Side-chain substitutions in a nanobody against hypoxanthine phosphoribosyltransferase

The target, hypoxanthine phosphoribosyltransferase from Bacteroidota: MIKIKDKEFVPFISAEEIDIRLKALGAQISKDFKNDNPIIIGVLNGAFMFLSDLAKYLDIPTEISFMKVASYVGTDSKGEVTDLIGLESDLLNRRVIVVEDIIDTGLSMTHLLKTINTKNPKSVSVATLLYKPDALRYNVEVDYIGFEIENKFVVGYGLDYDGQGRNIPSIYQLK

The starting nanobody: QVQLQESGGGLVQAGGSLRLSCAASGNLSRFDVMGWYRQAPGKEREFVAAITSYGDTKYADSVKGRFTISRDNAKNTVYLQMNSLKPEDTAVYYCASYPRRYWGQGTQVTVSS

Co-folded model of the target and the binder:
């Protein structure tokens, strides 16, 4: 059990479980993207540990990049897309894999995919460490899933509570 | 859906061996990970071992060198060879799969001193 500020968290997914699961995901992605030289884009801050460890298991040539969503400009009548900070790669005609820490409602991923598609990639696939299928409210296809989990709050392995817990090497769940 | 059925538990004296089996039925992907967990009375369920369809393995520190996980992909069956058993290994052993965290019903292992 760990305590972060006013909340207590119990062990949920160990570092060992994460490592062996990432080996399997890496093999799957390496097979699916063989000879494609994909661009792997991690969404900061939360996906930093997941992408970092996953990349060690990608047995194919890849380009690794990170981005951070600056803000959502929610003008639904205008179709505006969110600015991406840090994305320096040209996505034109590239196979792209977007890597997130968690997908729950799918709202942020929906907006991010709209922005990425304006850059005319050849394809866009979605990988997430954690997926809450029962929380999903938007039509997002998730191609690579680390773990499906119940709709409970989690910290560790890049996920935070109030800025803390990202550096914990495993996943804890709210008590 | 995937269904998991454990077998092979029982009573054994300390220093002895047991082999657990977990048969999976349903739509298990070759990229799914299978593993073993255990839960002793009054304790949290803990990771024991996991294996990929490619033969990659991971073990909890408490069982390294004593337990061996293996997998027969043709039968969708995972095995846990448990050697040099200790009373501390007494628990219900559960089979699990990822990414969807399916659980079996468990099989009791009791190690007498």
């Amino acid at each position: 059990m760990i305590k972060i500020k006013d909340k207590e968290f119990v062990p949920f997914i160990s570092a060992e479980e994460i490592d062996i699961r990432l080996k399997a995901l890496g093999a799957q992605i390496s097979k699916d993207f063989k000879n494609d030289n994909p661009i792997i884009i991690g969404v900061l801050n939360g996906a930093f540990m997941f992408l970092s460890d996953l990349a060690k298991y990608l047995d194919i040539p890849t380009e690794i990049s990170f981005m951070k969503v600056a803000s959502y400009v929610g003008t639904d009548s205008k179709g505006e897309v969110t600015d991406l900070i840090g994305l320096e790669s040209d996505l034109l005609n590239r196979r792209v894999i977007v890597v997130e820490d968690i997908i729950d409602t799918g709202l942020s991923m929906t907006h991010l995919l709209k922005t990425i598609n304006t850059k005319n990639p050849k394809s866009v696939s979605v990988a997430t460490l954690l997926y809450k299928p029962d929380a999903l409210r938007y039509n997002v296809e998730v191609d690579y899933i680390g773990f499906e989990i119940e709709n409970k709050f989690v910290v560790g392995y890049g996920l935070d509570y109030d800025g803390q817990g990202r550096n914990i090497p495993s996943i804890y769940q709210l008590k | 859906q995937v269904q998991l059925q454990e077998s092979g538990g029982g009573l054994v004296q300390a220093g002895g061996s047991l082999r657990l089996s977990c048969a999976a039925s349903g739509n298990l992907s070759r990229f799914d990970v299978m593993g073993w967990y255990r839960q002793a009375p009054g304790k949290e369920r803990e990771f024991v071992a996991a294996i990929t369809s490619y033969g990659d393995t991971k073990y909890a520190d408490s069982v390294k060198g004593r337990f061996t996980i293996s997998r027969d992909n043709a039968k969708n069956t995972v095995y846990l060879q448990m050697n040099s058993l200790k009373p501390e290994d007494t628990a219900v052993y559960y089979c699990a799969s990822y990414p969807r965290r399916y659980w079996g019903q468990g099989t009791q292992v009791t190690v007498s001193s």

The site is a target helix running from Glu16 to Lys31, with a neighbouring loop from Ile145 to Glu148. The binder's CDR1, CDR2 and framework meet the helix, while CDR3 reaches both helix and loop. Numbering is sequential along each chain, not by an antibody scheme. Every structure and binding effect here is a computed estimate, not a measurement.

The first candidate changes Asp56 to Gln in CDR2, where the aspartate lies against target Lys23. The predicted effect is a large impairment. Gln56 still touches that lysine, but binder Phe47 and Pro99 lose packing elsewhere. Removing a negative charge beside a positive one may be the cost.

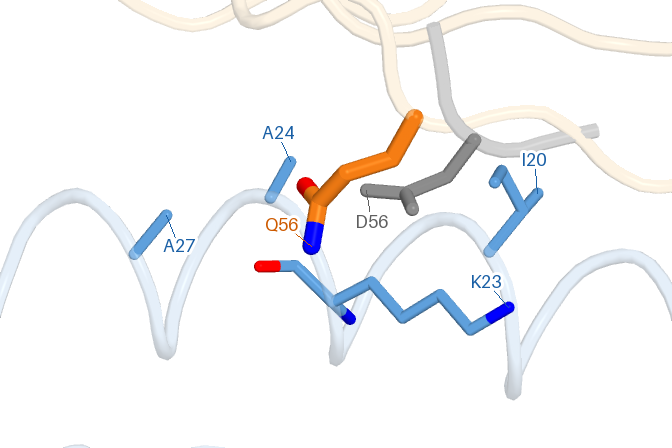
Asp56 to Gln near target Ile20, Lys23, Ala24 and Ala27, with the old side chain gray, the new one orange and the target blue. In every panel, a dashed line is a polar contact in that particular model; the description keeps to bonds found in a majority of the models.

Arg30 to Ser alters a CDR1 residue resting on target Lys31, despite their like charges. On this prediction, binding would be weaker. Serine makes no lasting contact, and binder Phe31 loses its backbone hydrogen bond to target Arg21. The long arginine may help seat the loop.

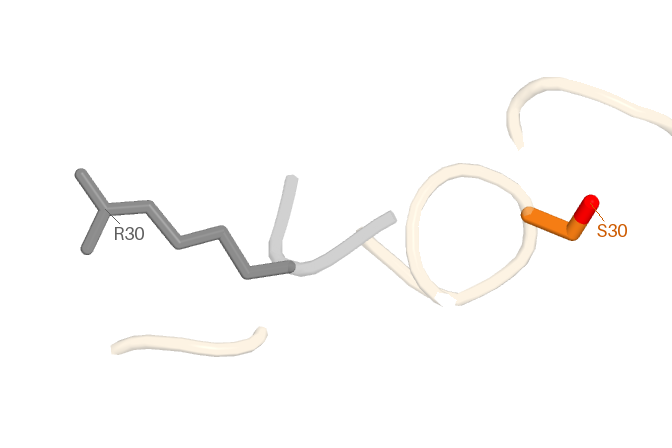
Arg30 to Ser, with no target residue close enough to draw.

Tyr54 to Val and Lys58 to Asn come together in CDR2. The tyrosine grazes target Ala27, while the lysine lies along target Glu16, Asp19 and Ile20 and forms a salt bridge with Asp19. Predicted binding is far worse than that of the running best. Val54 has no steady partner, and Asn58 only brushes target Ala27 and Lys31. The lost salt bridge is a plausible cause, though neither substitution is tested alone.

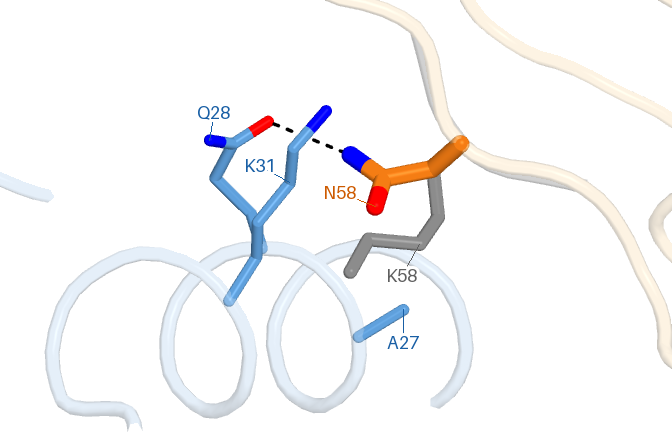
Lys58 to Asn, with target Ala27, Gln28 and Lys31.

The next candidate pairs Val33 to Ile with Tyr98 to Asp. The CDR1 valine sits on target Ile20 and Arg21; the CDR3 tyrosine touches target Phe147 and hydrogen-bonds to Glu17. Against the running best, the modelled hold is much looser. No reliable pose emerges. Crowding at 33 or an acid near target Glu17 could be responsible.

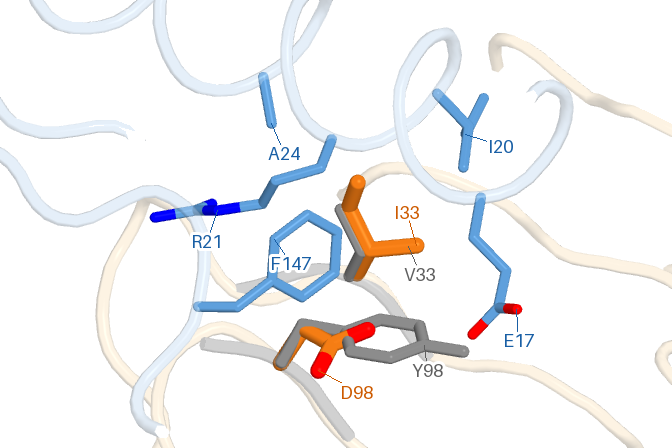
Val33 to Ile and Tyr98 to Asp, overlaid on the earlier pose by target Glu17, Ile20, Arg21 and Phe147.

Phe31 to Tyr adds a hydroxyl to a CDR1 ring lying on target Ala27, Gln28 and Lys31, its backbone hydrogen-bonded to target Arg21. Predicted affinity rises, and this becomes the running best. Tyr31 keeps those contacts except the one with Lys31. No new bond explains the gain, though a hydroxyl may suit this partly polar surface.

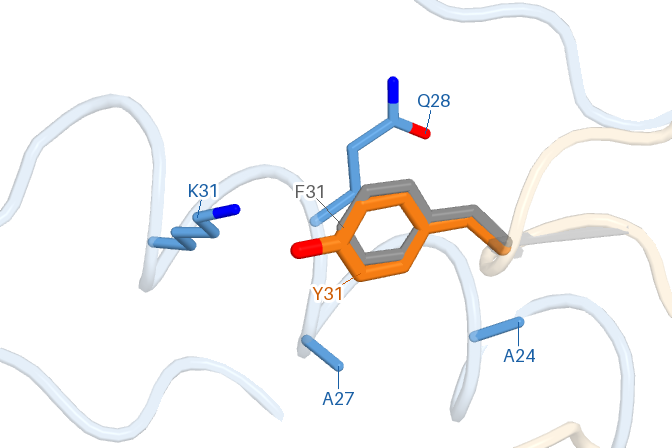
Phe31 to Tyr, with target Ala24, Ala27, Gln28 and Lys31.

Tyr31 to Leu then replaces the ring on target Ala27 and Gln28 with a branched aliphatic chain. The result is a probable impairment. Leucine finds no stable contact, the pose shifts, and binder Tyr37 loses its hydrogen bond to target Glu17. Hydrophobicity alone seems insufficient here.

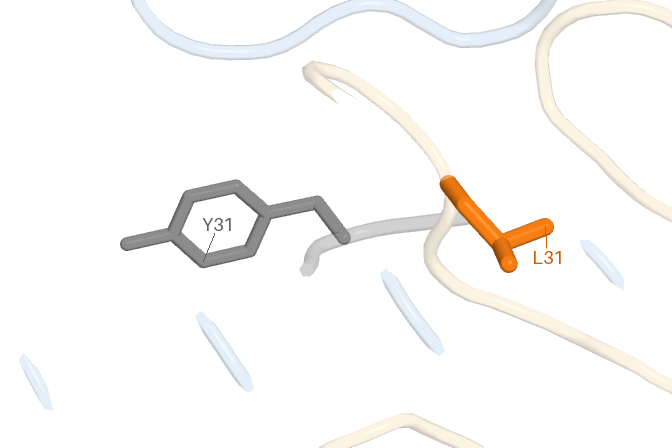
Tyr31 to Leu, with no target residue within drawing range.

Tyr98 to Gly removes a side chain that, in the running best, contacts target Arg21 and Phe147. This is predicted to make binding much weaker. The variant has no dependable pose. Glycine presumably leaves a gap and makes CDR3 more flexible.

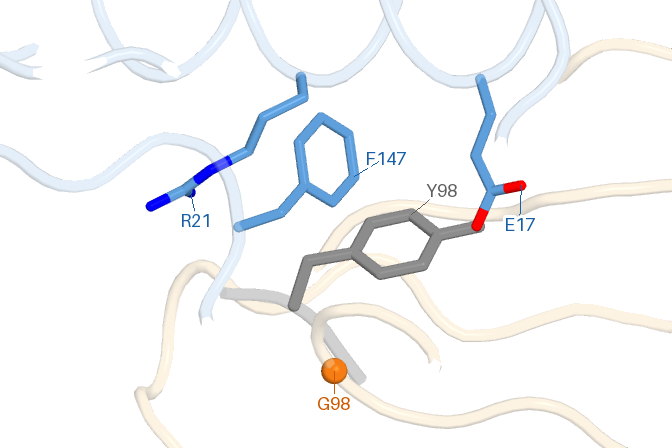
Tyr98 to Gly, with target Glu17, Arg21 and Phe147.

Asp56 to Arg joins Lys58 to Val, changing the neighbour of target Lys23 and the residue that touches target Ile20 and pairs with Asp19. Computed binding falls far below that of the running best. Arg56 puts positive charge beside Lys23, and Val58 retains only Ile20. Either change could hurt, since both undo a match of opposite charges.

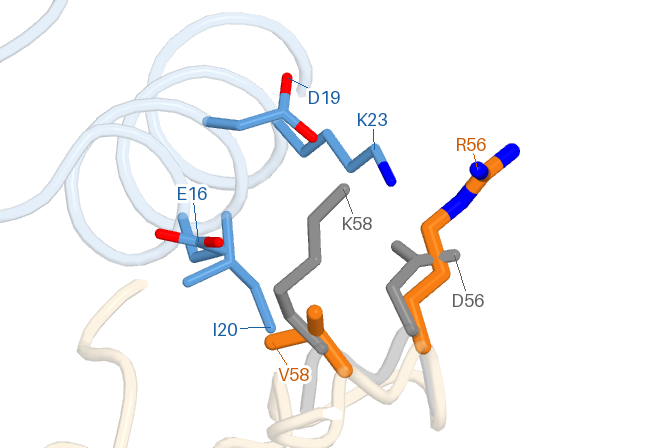
Asp56 to Arg and Lys58 to Val, with target Glu16, Asp19, Ile20 and Lys23.

Val33 to Trp places a large ring where valine meets target Ile20 and Arg21. The variant's predicted grip is far looser than the running best's. It settles into no credible pose, probably because there is too little room against the helix.

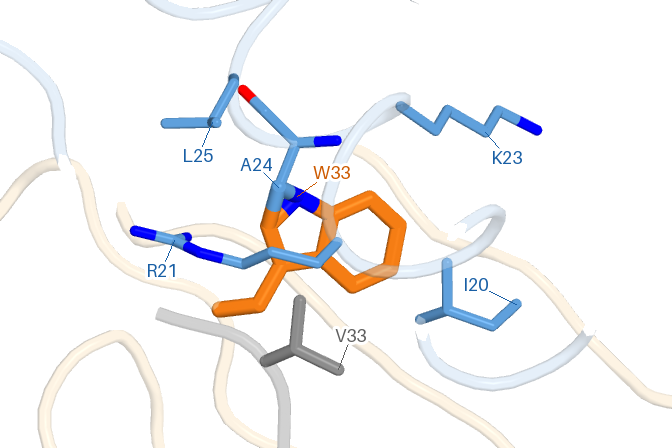
Val33 to Trp, with target Ile20, Arg21, Lys23, Ala24 and Leu25.

Tyr31 to Asn puts a small amide in place of the ring on target Ala27 and Gln28. Expected affinity falls sharply. Asn31 makes no persistent contact, and binder Tyr37 and Phe47 lose interactions with target Glu17. Polarity without a broad ring apparently cannot anchor CDR1.

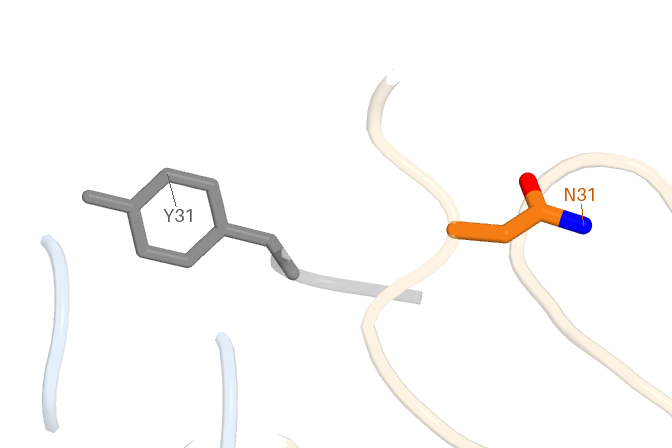
Tyr31 to Asn, with no target residue near enough to show.

Tyr31 to Phe is combined with Tyr98 to Leu, altering the contacts with target Ala27 and Gln28 and with target Arg21 and Phe147, respectively. The pair is a likely impairment. Leu98 keeps both partners, while Phe31 has no steady contact. This points tentatively to position 31 without clearing the leucine.

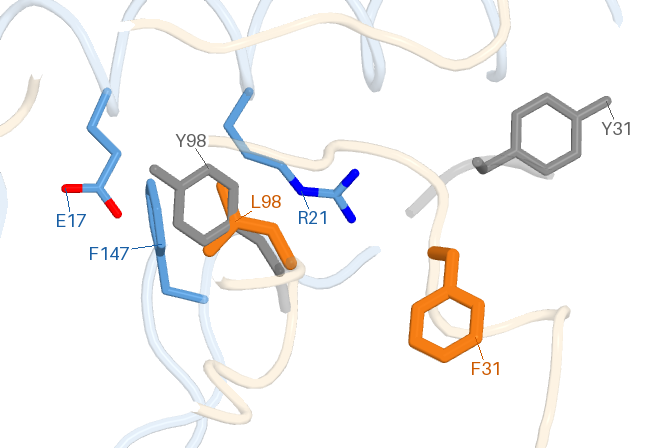
Tyr31 to Phe and Tyr98 to Leu, with target Glu17, Arg21 and Phe147.

Tyr98 to Val shortens the side chain against target Arg21 and Phe147. On this prediction, binding would be stronger, and Val98 joins Tyr31 in the running best. Valine touches both target residues, so the contacts do not explain the improvement. A compact, beta-branched residue may fill the space and brace the loop as glycine cannot.

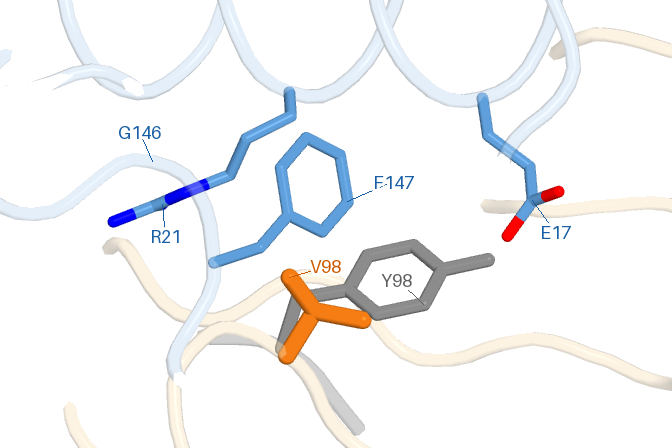
Tyr98 to Val, with target Glu17, Arg21, Gly146 and Phe147.

Tyr31 to Phe, now alone, removes the hydroxyl from the ring on target Ala27 and Gln28. Modelled binding is worse than that of the running best. Phe31 keeps the tyrosine's contacts and adds target Lys31, so more contact need not mean a better design. The hydroxyl appears to help, for reasons the contacts leave open.

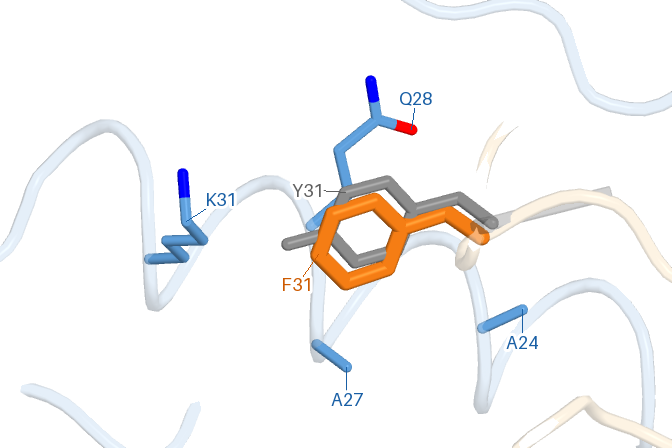
Tyr31 to Phe, with target Ala24, Ala27, Gln28 and Lys31.

Thr52 to Glu and Pro99 to Glu introduce two acids. The CDR2 threonine touches target Ile20; the CDR3 proline rests on target Arg21 and Ile145 and shares a backbone hydrogen bond with Glu148. The predicted hold is much looser than the running best's. Glu52 still meets Ile20, but Glu99 loses Ile145, and binder Tyr31 loses its bond to Arg21. Charge beside hydrophobic residues, or the loss of proline's rigidity, may be to blame.

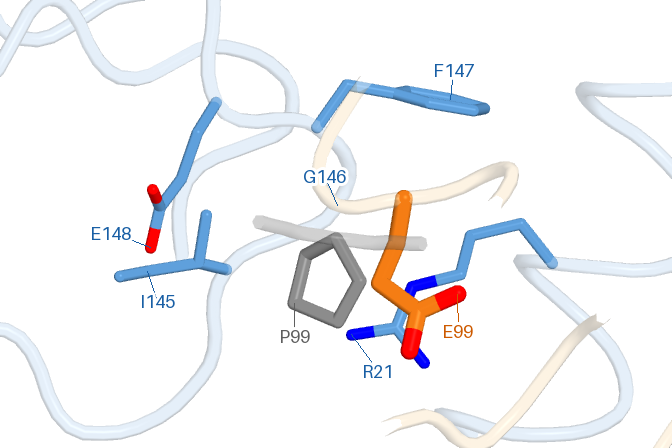
Pro99 to Glu, with target Arg21, Ile145, Gly146, Phe147 and Glu148.

Tyr31 to Ile sets a beta-branched chain where the ring covers target Ala27 and Gln28. Computed affinity drops steeply. Ile31 has no stable contact, and new salt bridges elsewhere, including binder Asp32 with target Arg21, do not compensate. A flat ring again seems to fit this stretch of helix better.

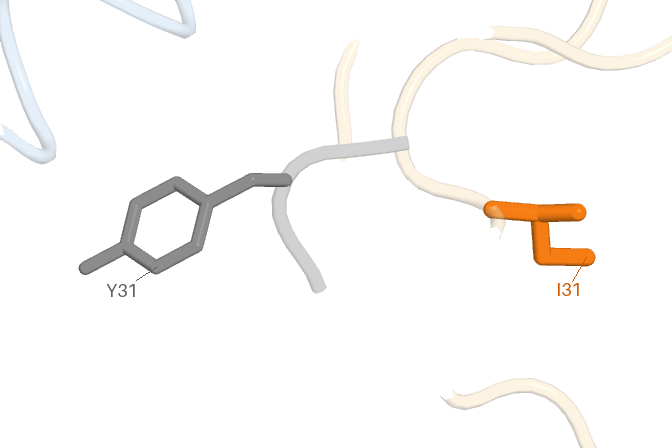
Tyr31 to Ile, with no target residue close enough to appear.

Val98 to Thr comes with Arg101 to Tyr in CDR3. In the running best, the valine touches target Arg21 and Phe147, and the arginine touches target Phe12. This is a probable improvement, and both are carried forward. Thr98 keeps Phe147 but leaves Arg21, while Tyr101 lies against Phe147 and hydrogen-bonds to target Glu17. The tyrosine plausibly links the target's helix and loop while threonine preserves valine's shape, but their contributions cannot be separated.

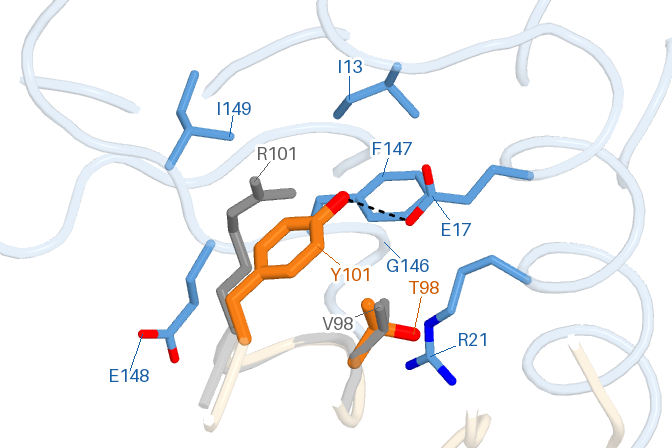
Val98 to Thr and Arg101 to Tyr, with target Ile13, Glu17, Arg21, Phe147 and Glu148.

The best design overall carries Phe31 to Tyr, Tyr98 to Thr and Arg101 to Tyr. It is predicted to bind far better than the starting nanobody, with a confidently modelled interface.

Its sequence: QVQLQESGGGLVQAGGSLRLSCAASGNLSRYDVMGWYRQAPGKEREFVAAITSYGDTKYADSVKGRFTISRDNAKNTVYLQMNSLKPEDTAVYYCASTPRYYWGQGTQVTVSS

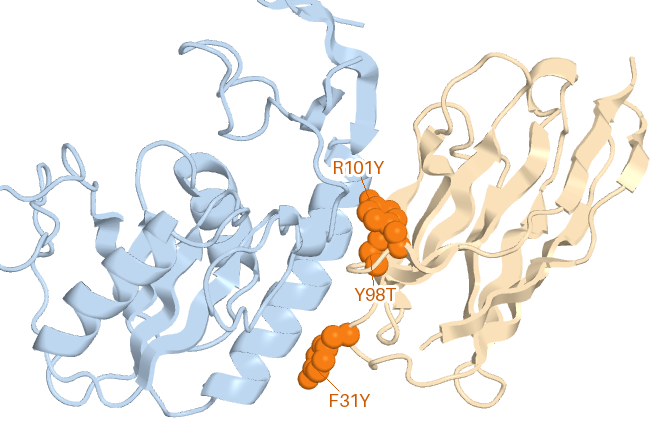
The final complex, with the target pale blue, the binder pale orange and side chains that differ from the start as orange spheres.

Along the target helix, the predictions favor an aromatic residue at binder position 31, preferably tyrosine, over target Ala27 and Gln28, with Arg30 retained beside it. They favor a small valine at 33 against target Ile20 and Arg21, and opposite charges in CDR2: Asp56 by target Lys23 and Lys58 by target Asp19. Framework Tyr37 and Phe47, never varied, cover target Glu17.

In CDR3, they favor a compact, beta-branched residue at 98, with Thr98 and Tyr101 together engaging target Phe147 and Glu17. Binder Pro99 and the untested Arg100 hold target Glu148 through a backbone hydrogen bond and a salt bridge. The predictions argue against leucine, isoleucine or asparagine at 31, great bulk at 33, glycine at 98, paired acids at 52 and 99, and giving up the CDR2 charge matches.